Side-chain changes in a nanobody directed at an ArpU family regulator

The site on this target, an ArpU family transcriptional regulator from an unclassified Paenibacillus, posed a problem of mixed chemistry. Nonpolar and aromatic side chains lay among charged ones on a helical surface, next to a lysine-rich N-terminal loop, so a binder had to cover greasy surface while accommodating the charges around it. All structures and binding outcomes described here were computed, and none was measured in an experiment.

Target sequence: MVIKKVLPEIDVKAISSVMSEIFKQYVICKCTVSNPDREQYQRDVESAVNLLADEEKDLITHKFMVSEYIKDYQVYNFMIDPPISKDTFMKIRASAFYKLAILFQERGILQL

Starting nanobody sequence: QVQLQESGGGLVQAGGSLRLSCAASGNIFNIIFAGWYRQAPGKERELVAGIFDEGSTLYADSVKGRFTISRDNAKNTVYLQMNSLKPEDTAVYYCAVTRFEGPGSPSLKEYWGQGTQVTVSS

Folding the sequences together gives this model.
């Protein structure tokens, strides 16, 4: 079995809508009565996120894994301690999204 | 603005070992991922092994337990130790890195080496 290749020169903006949809579905799966498929999806998302660096995991967890209504500035100003700049937030998110694109493809969650 | 130079390829008998090296130069800050890819004739290029800037690694199932990726930050070099080589490992192996370019578009860019041939004879 060959790992699906990462597309060359992937722009984080090109994958941001896909990541938003994946985490929206994750939140739905956590908040509803589960079945084996939803439990597997939840485990696959969580296992990928757990492989991120600590600051990436912190950002992804606060921004995407609790509620779909959290705004970026709430995360970088108030939920991350110490606060980080918007530019630092964007770099950490880009790194996290790149890693997750690879990991989600391996888990069959994402096709690029 | 990143240049990659692979070395260490060649001809080896099945069961043998090779170590590939990928030396990076230029604007090497903000590299978030380095990987080894391979492409056999008539096949799609595939990720073989990768290492993230914080040190975590991933491997294709076909090479787990046989290949090891590692990094020497002082030399800006990524290595692929390939053990227990099989004829199906025959391919051109490419080193690539992904760099965060800043908040503009594109925010990520991949830089590729020229490739090094690995041939495993039966």
């Amino acid at each position: 079995m060959v790992i699906k290749k990462v597309l060359p020169e992937i722009d984080v903006k090109a994958i941001s809508s896909v990541m938003s949809e994946i985490f929206k579905q994750y939140v739905i799966c956590k908040c509803t009565v589960s079945n084996p498929d939803r439990e597997q999806y939840q485990r696959d998302v969580e296992s990928a996120v757990n492989l991120l660096a600590d600051e990436e995991k912190d950002l992804i967890t606060h921004k995407f894994m609790v509620s779909e209504y959290i705004k970026d500035y709430q995360v970088y100003n108030f939920m991350i301690d110490p606060p980080i700049s918007k530019d630092t937030f964007m770099k950490i998110r880009a790194s996290a999204f790149y890693k997750l694109a690879i990991l989600f493809q391996e888990r069959g969650i994402l096709q690029l | 603005q990143v240049q990659l130079q692979e070395s260490g390829g060649g001809l080896v008998q099945a069961g043998g070992s090779l170590r590939l090296s990928c030396a990076a130069s230029g604007n090497i800050f903000n590299i978030i991922f380095a990987g080894w890819y391979r492409q056999a004739p008539g096949k799609e290029r595939e990720l073989v092994a990768g290492i993230f800037d914080e040190g975590s690694t991933l491997y294709a199932d076909s090479v787990k337990g046989r290949f090891t990726i590692s990094r020497d930050n002082a030399k800006n070099t990524v290595y692929l130790q390939m053990n227990s080589l099989k004829p199906e490992d025959t391919a051109v192996y490419y080193c690539a890195v992904t760099r965060f370019e800043g908040p503009g578009s594109p925010s990520l860019k991949e830089y590729w080496g020229q490739g090094t041939q690995v041939t495993v004879s039966s």

Residues were numbered sequentially along each chain, without an antibody numbering scheme. Each candidate was made from, and compared with, the best design so far, called the template. Changes always refer to the binder.

The first change, L108I in CDR3, was predicted to be harmful to binding. Leucine had rested against target Y98, and isoleucine kept that contact while also reaching target A94. The contacts did not explain the loss, although branching closer to the backbone may have suited the loop less well.

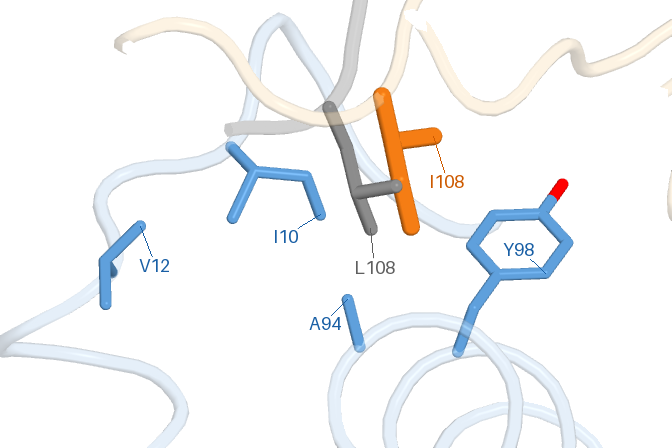
L108I near target A94 and Y98, with the old side chain gray, the new one orange and target residues blue. These views use one predicted model apiece and draw its polar contacts as dashes; the description keeps to bonds found in a majority of the models.

With E110R, also in CDR3, predicted binding was greatly diminished. The glutamate had lain against target P8 and hydrogen-bonded to target Y98, whereas the arginine variant could not be placed reliably. Arginine is longer and cannot accept a hydrogen bond through its side chain, which probably made it a poor partner for the tyrosine hydroxyl.

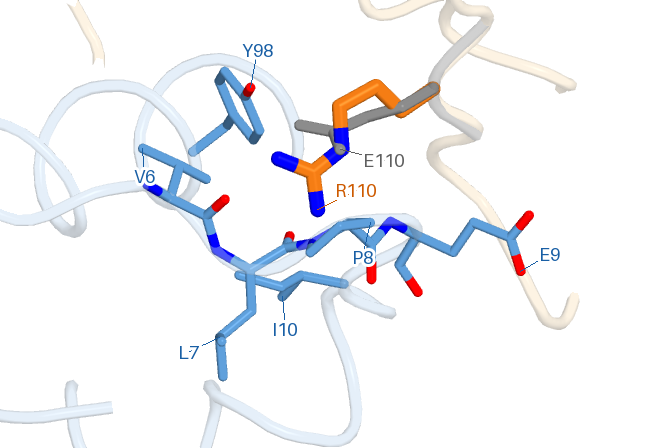
E110R laid onto the template pose, near target P8 and Y98.

F52G in CDR2 sent predicted binding far below that of the template. The phenylalanine ring had covered target K99 and I102, and without it no dependable binding arrangement emerged. Glycine presumably left the lysine's hydrocarbon stem and the isoleucine uncovered.

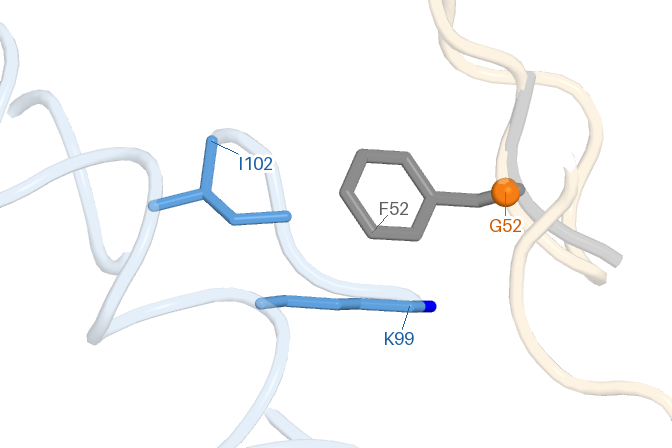
F52G laid onto the template pose, near target K99 and I102.

For S107N in CDR3, the predicted outcome was a loss of affinity. Serine had only grazed target D11, V12 and A94, and asparagine grazed V12 alone. The hydrogen bond from binder S105 to target D11 also disappeared, suggesting that the larger residue disturbed the surrounding loop.

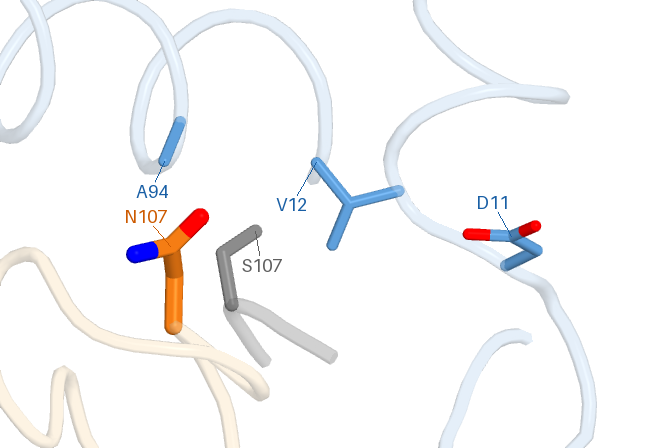
S107N near target D11, V12 and A94.

Carrying F52Y, the binder was severely impaired in predicted binding. Tyrosine retained the ring that had met target K99 and I102, yet the modelled complex became uncertain. Together with the glycine result, this suggested a close-fitting site that needed the ring but could not accommodate an added hydroxyl.

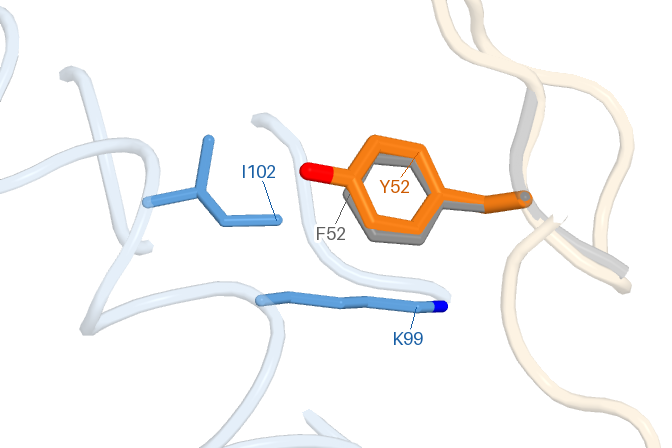
F52Y laid onto the template pose, near target K99 and I102.

L108S was predicted to be very harmful. Leucine had supplied nonpolar surface against target Y98, and the serine variant had no well-defined position on the target. A small polar side chain was probably unable to shield the aromatic ring.

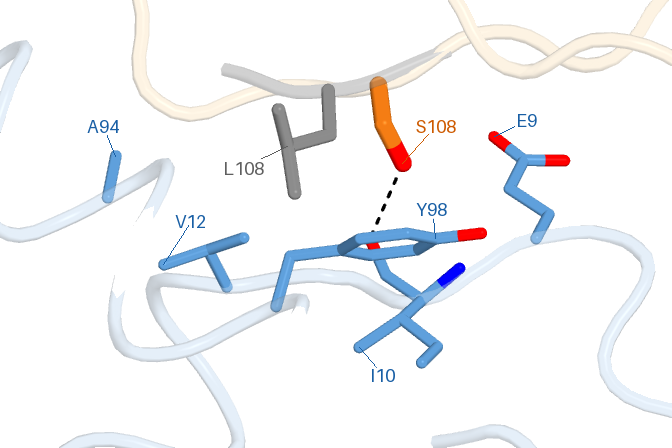
L108S near target V12, A94 and Y98.

The E110D candidate showed sharply diminished binding in the prediction. No trustworthy arrangement replaced the glutamate's contacts with target P8 and Y98. Because aspartate kept the charge but was one methylene shorter, reach appeared to matter as well as acidity.

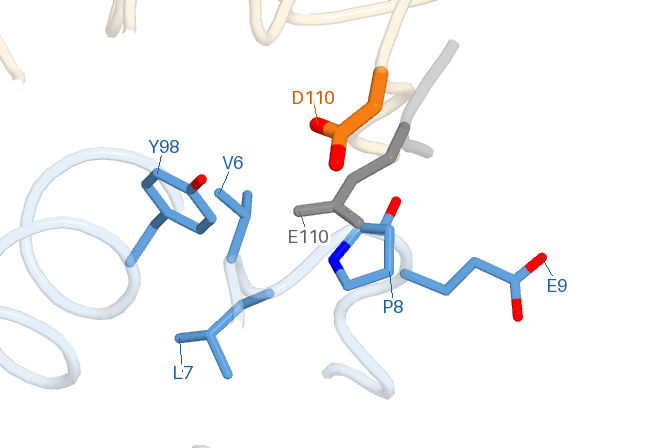
E110D near target L7, P8 and Y98.

N30Q in CDR1 raised predicted binding far above that of the template. Both amides hydrogen-bonded to target K91, but with the longer glutamine the binder shifted. Binder E44 now met target K4, binder F100 met target S95, and binder P106 met target M90, while the binder's S105 and E110 lost their contacts with target D11 and P8, respectively. The extra length may have allowed a better overall seating without breaking the bond to K91. This candidate became the template.

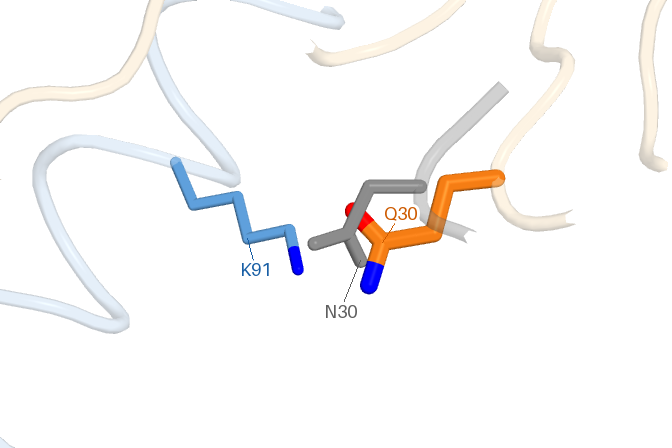
N30Q beside target K91.

When L108I was tried on this new template, the predicted outcome was a large loss of affinity. As before, isoleucine touched target A94 and Y98 where leucine had touched Y98. The added contact again brought no benefit, and the cause of the loss was not evident from the contacts.

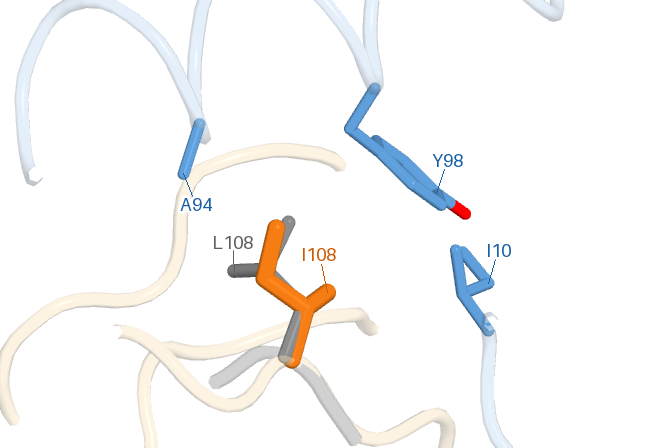
L108I near target I10, A94 and Y98.

Carrying both E54D in CDR2 and P106T in CDR3, the binder was essentially unchanged in predicted binding. Aspartate stayed against target A53, giving up the salt bridge to target K99 but also an unfavorable approach to the acidic target E56. Threonine kept proline's contacts with target M90 and K91 but not A94. Binder P103 gained a backbone hydrogen bond to target K91, while framework E44 and L47 lost their links to target K4 and I3. Gains and losses may have cancelled, and neither change was carried forward.

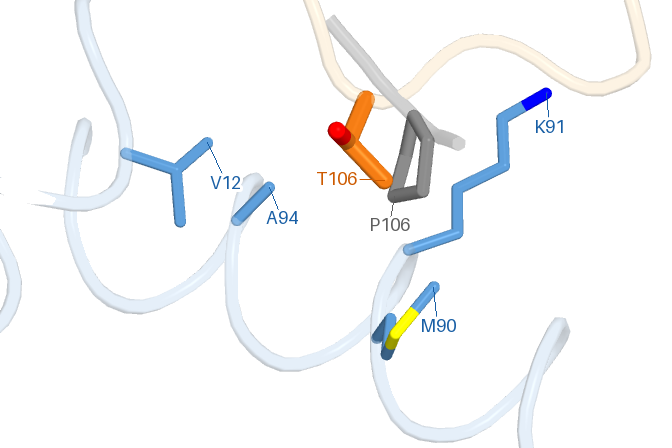
P106T near target M90, K91 and A94.

T98E in CDR3 was computed to be highly detrimental. The binder's threonine had both touched and hydrogen-bonded to target Y98, and the glutamate variant could not be positioned with confidence. A longer, charged side chain probably fitted poorly there, especially with binder E110 already engaging the same tyrosine.

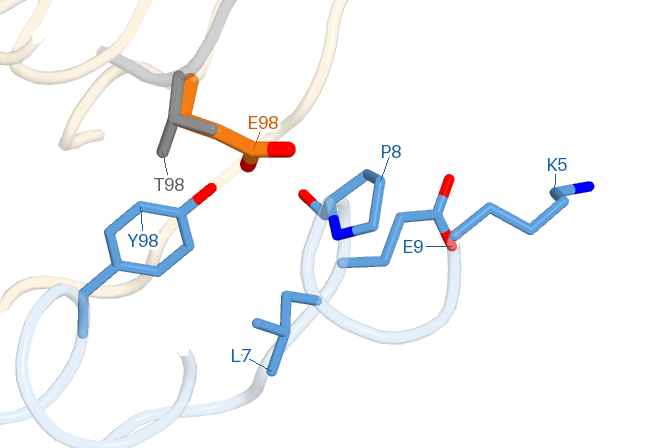
T98E near target K5, L7 and Y98.

With L108V, predicted binding was again strongly diminished. Valine still touched target Y98, but binder I32 left target S95, and binder E44 lost its contact and salt bridge with target K4. The results with isoleucine, serine and valine implied that this position needed leucine's particular reach and shape, beyond simple hydrophobicity.

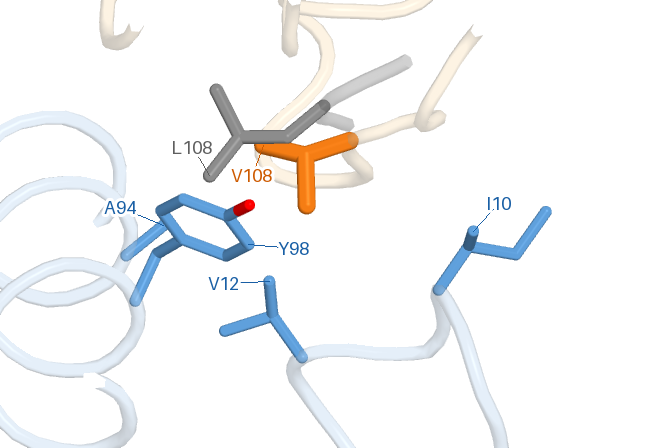
L108V near target A94 and Y98.

L58I and Y59N, made together in CDR2, moved predicted binding up. Leucine had lain against target I102, whereas isoleucine lay against target E106, and residue 59 only brushed E106 both before and after. Binder E110 gained a hydrogen bond to the backbone of target L7, and binder E44 no longer nestled against target K4. The improvement could not be assigned to either change alone, and both entered the template.

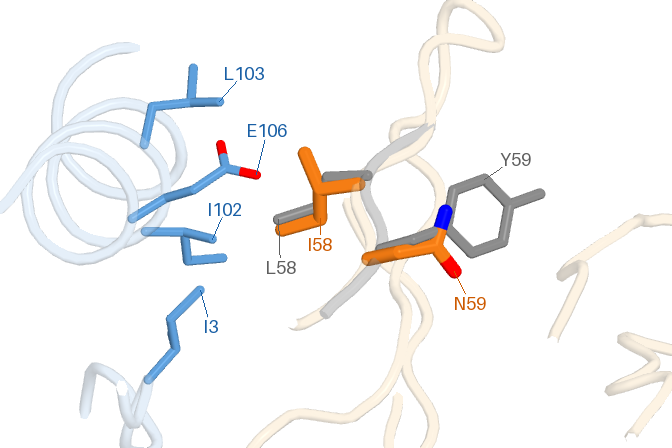
L58I and Y59N near target I102, L103 and E106.

For P103W in CDR3, the prediction was a loss of affinity. Neither residue made lasting contact with the target. Binder P106 gained contact with target A94, but the framework lost its hold on the target's N-terminal loop: the contact of binder Y37 with target K5, the salt bridge of binder E44 with target K4, and the backbone hydrogen bond of binder L47 with target I3. Exchanging a rigid proline for a bulky ring may have reshaped CDR3 and tilted the binder.

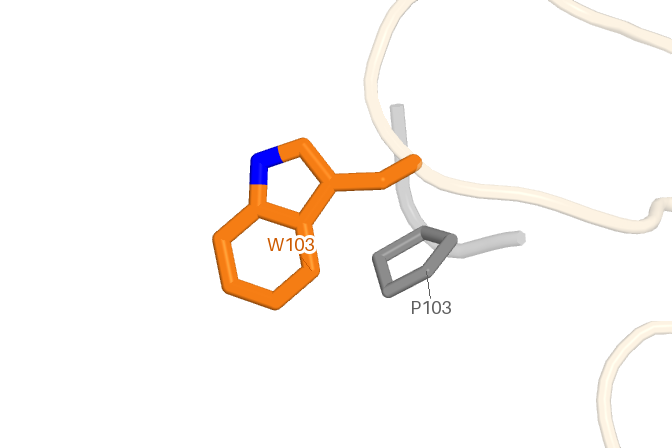
P103W, with the old binder laid onto the new pose and no target residue close enough to be drawn.

Carrying E110L, the binder was impaired in predicted binding. Glutamate had rested against target L7 and hydrogen-bonded to both its backbone and target Y98. Leucine, which cannot form side-chain hydrogen bonds, touched only target P8. The same framework links to the N-terminal loop were lost, and a new hydrogen bond from binder S56 to the backbone of target L51 evidently did not compensate.

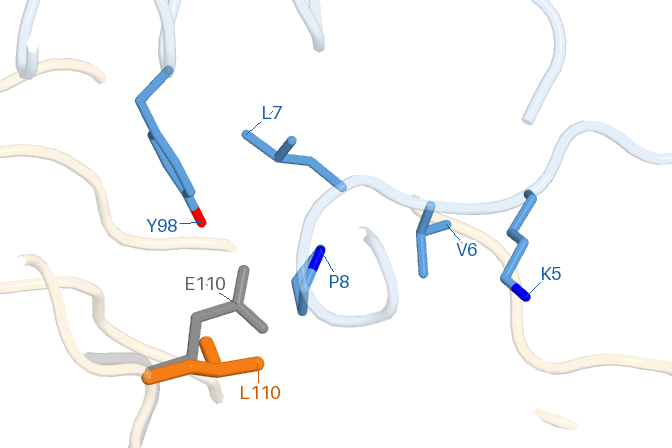
E110L near target L7, P8 and Y98.

E54D on its own was predicted to be harmful. Glutamate had contacted target A53 and formed a salt bridge with target K99, whereas the shorter aspartate merely skimmed target L51 and A53. The bridge had also been lost in the earlier paired candidate, where the second change or the different template may have masked the cost.

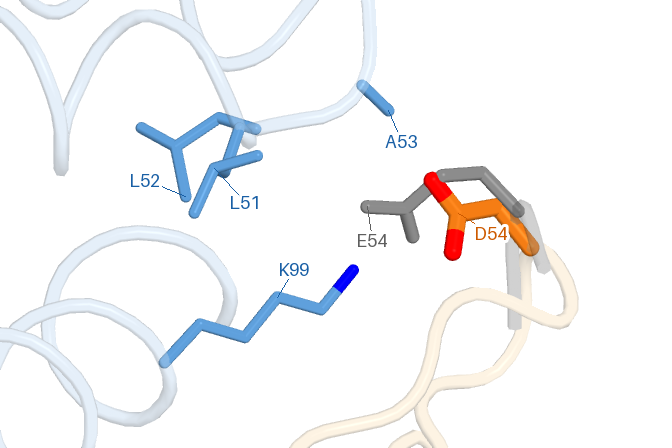
E54D near target L51, A53 and K99.

With G102A in CDR3, predicted binding was enhanced. Neither glycine nor alanine touched the target consistently, so the effect was probably indirect, perhaps a restriction of the loop's flexibility. Binder I58 gained contact with target I102 and framework K64 formed a salt bridge with target E106, while binder F100 left target A94. The change was kept in the template.

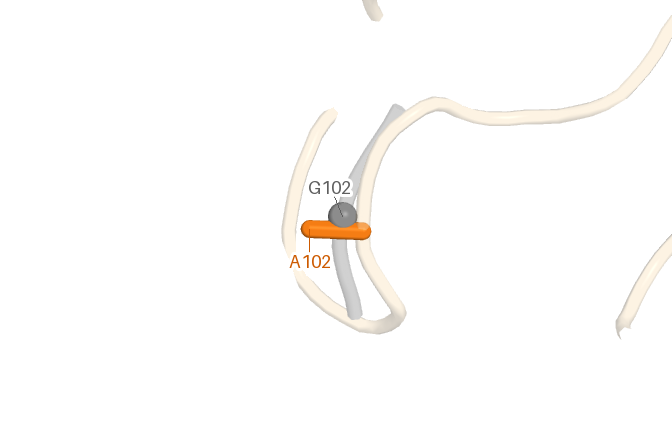
G102A, with no target residue close enough to be drawn.

S56R in CDR2 brought predicted binding down. Serine had scarcely reached target L51, while arginine lay against it and hydrogen-bonded to its backbone. However, binder Y37, E44 and L47 lost their respective links to target K5, K4 and I3. The local gain seemed to come at the expense of the fit elsewhere.

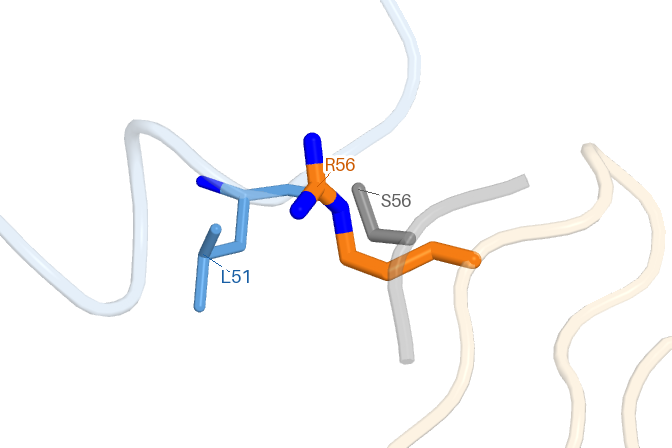
S56R beside target L51.

For I58N, the predicted outcome was reduced affinity. Isoleucine had spanned target I102 and E106, and asparagine retained only E106. Binder Y37 also left target K5, and binder L47 lost both its contact and its backbone bond with target I3. A polar amide was probably a poor match for the nonpolar I102.

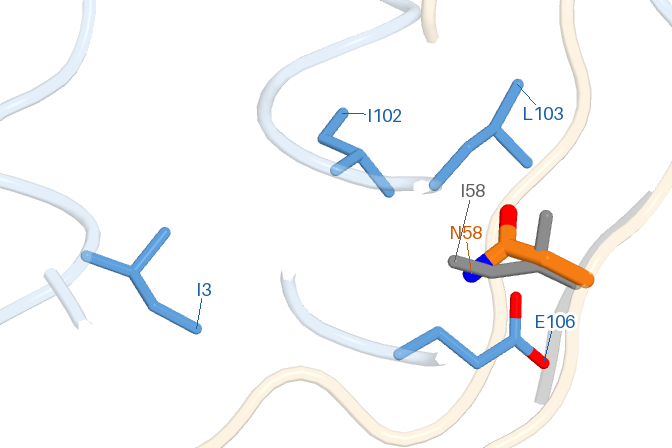
I58N near target I3, I102 and E106.

The best design overall therefore carried N30Q, L58I, Y59N and G102A. It was predicted to bind far better than the starting nanobody, and its modelled interface was well defined.

Final nanobody sequence: QVQLQESGGGLVQAGGSLRLSCAASGNIFQIIFAGWYRQAPGKERELVAGIFDEGSTINADSVKGRFTISRDNAKNTVYLQMNSLKPEDTAVYYCAVTRFEAPGSPSLKEYWGQGTQVTVSS

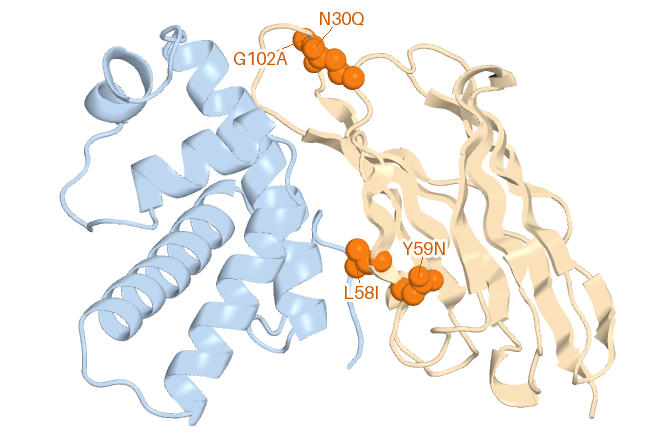
The final complex, with the target pale blue, the binder pale orange and the side chains that differ from the start as orange spheres.

The predictions favored a binder that enclosed target Y98 with both nonpolar and hydrogen-bonding partners. On the binder, I32, F33 and L108 supplied the nonpolar surface, T98 a compact hydroxyl, and E110 a carboxylate long enough to reach both the tyrosine and the backbone of target L7. Along the same helical face, they favored glutamine at binder position 30 for target K91, phenylalanine at 52 against target K99 and L103, and a nonpolar residue at 58 against target I102. Glutamate was preferred at binder position 54, and alanine over glycine at 102. Binder D53 and K64 provided opposite charges for target K99 and E106, while framework Y37, E44, L47 and W112 held the target's N-terminal loop.

The predictions argued against shortening or rebranching binder L108, removing or hydroxylating the ring of F52, placing glutamate at 98, and altering the length or charge of E110. They also disfavored the larger residues tried at binder positions 56, 103 and 107, where any new contact came with losses elsewhere in the interface.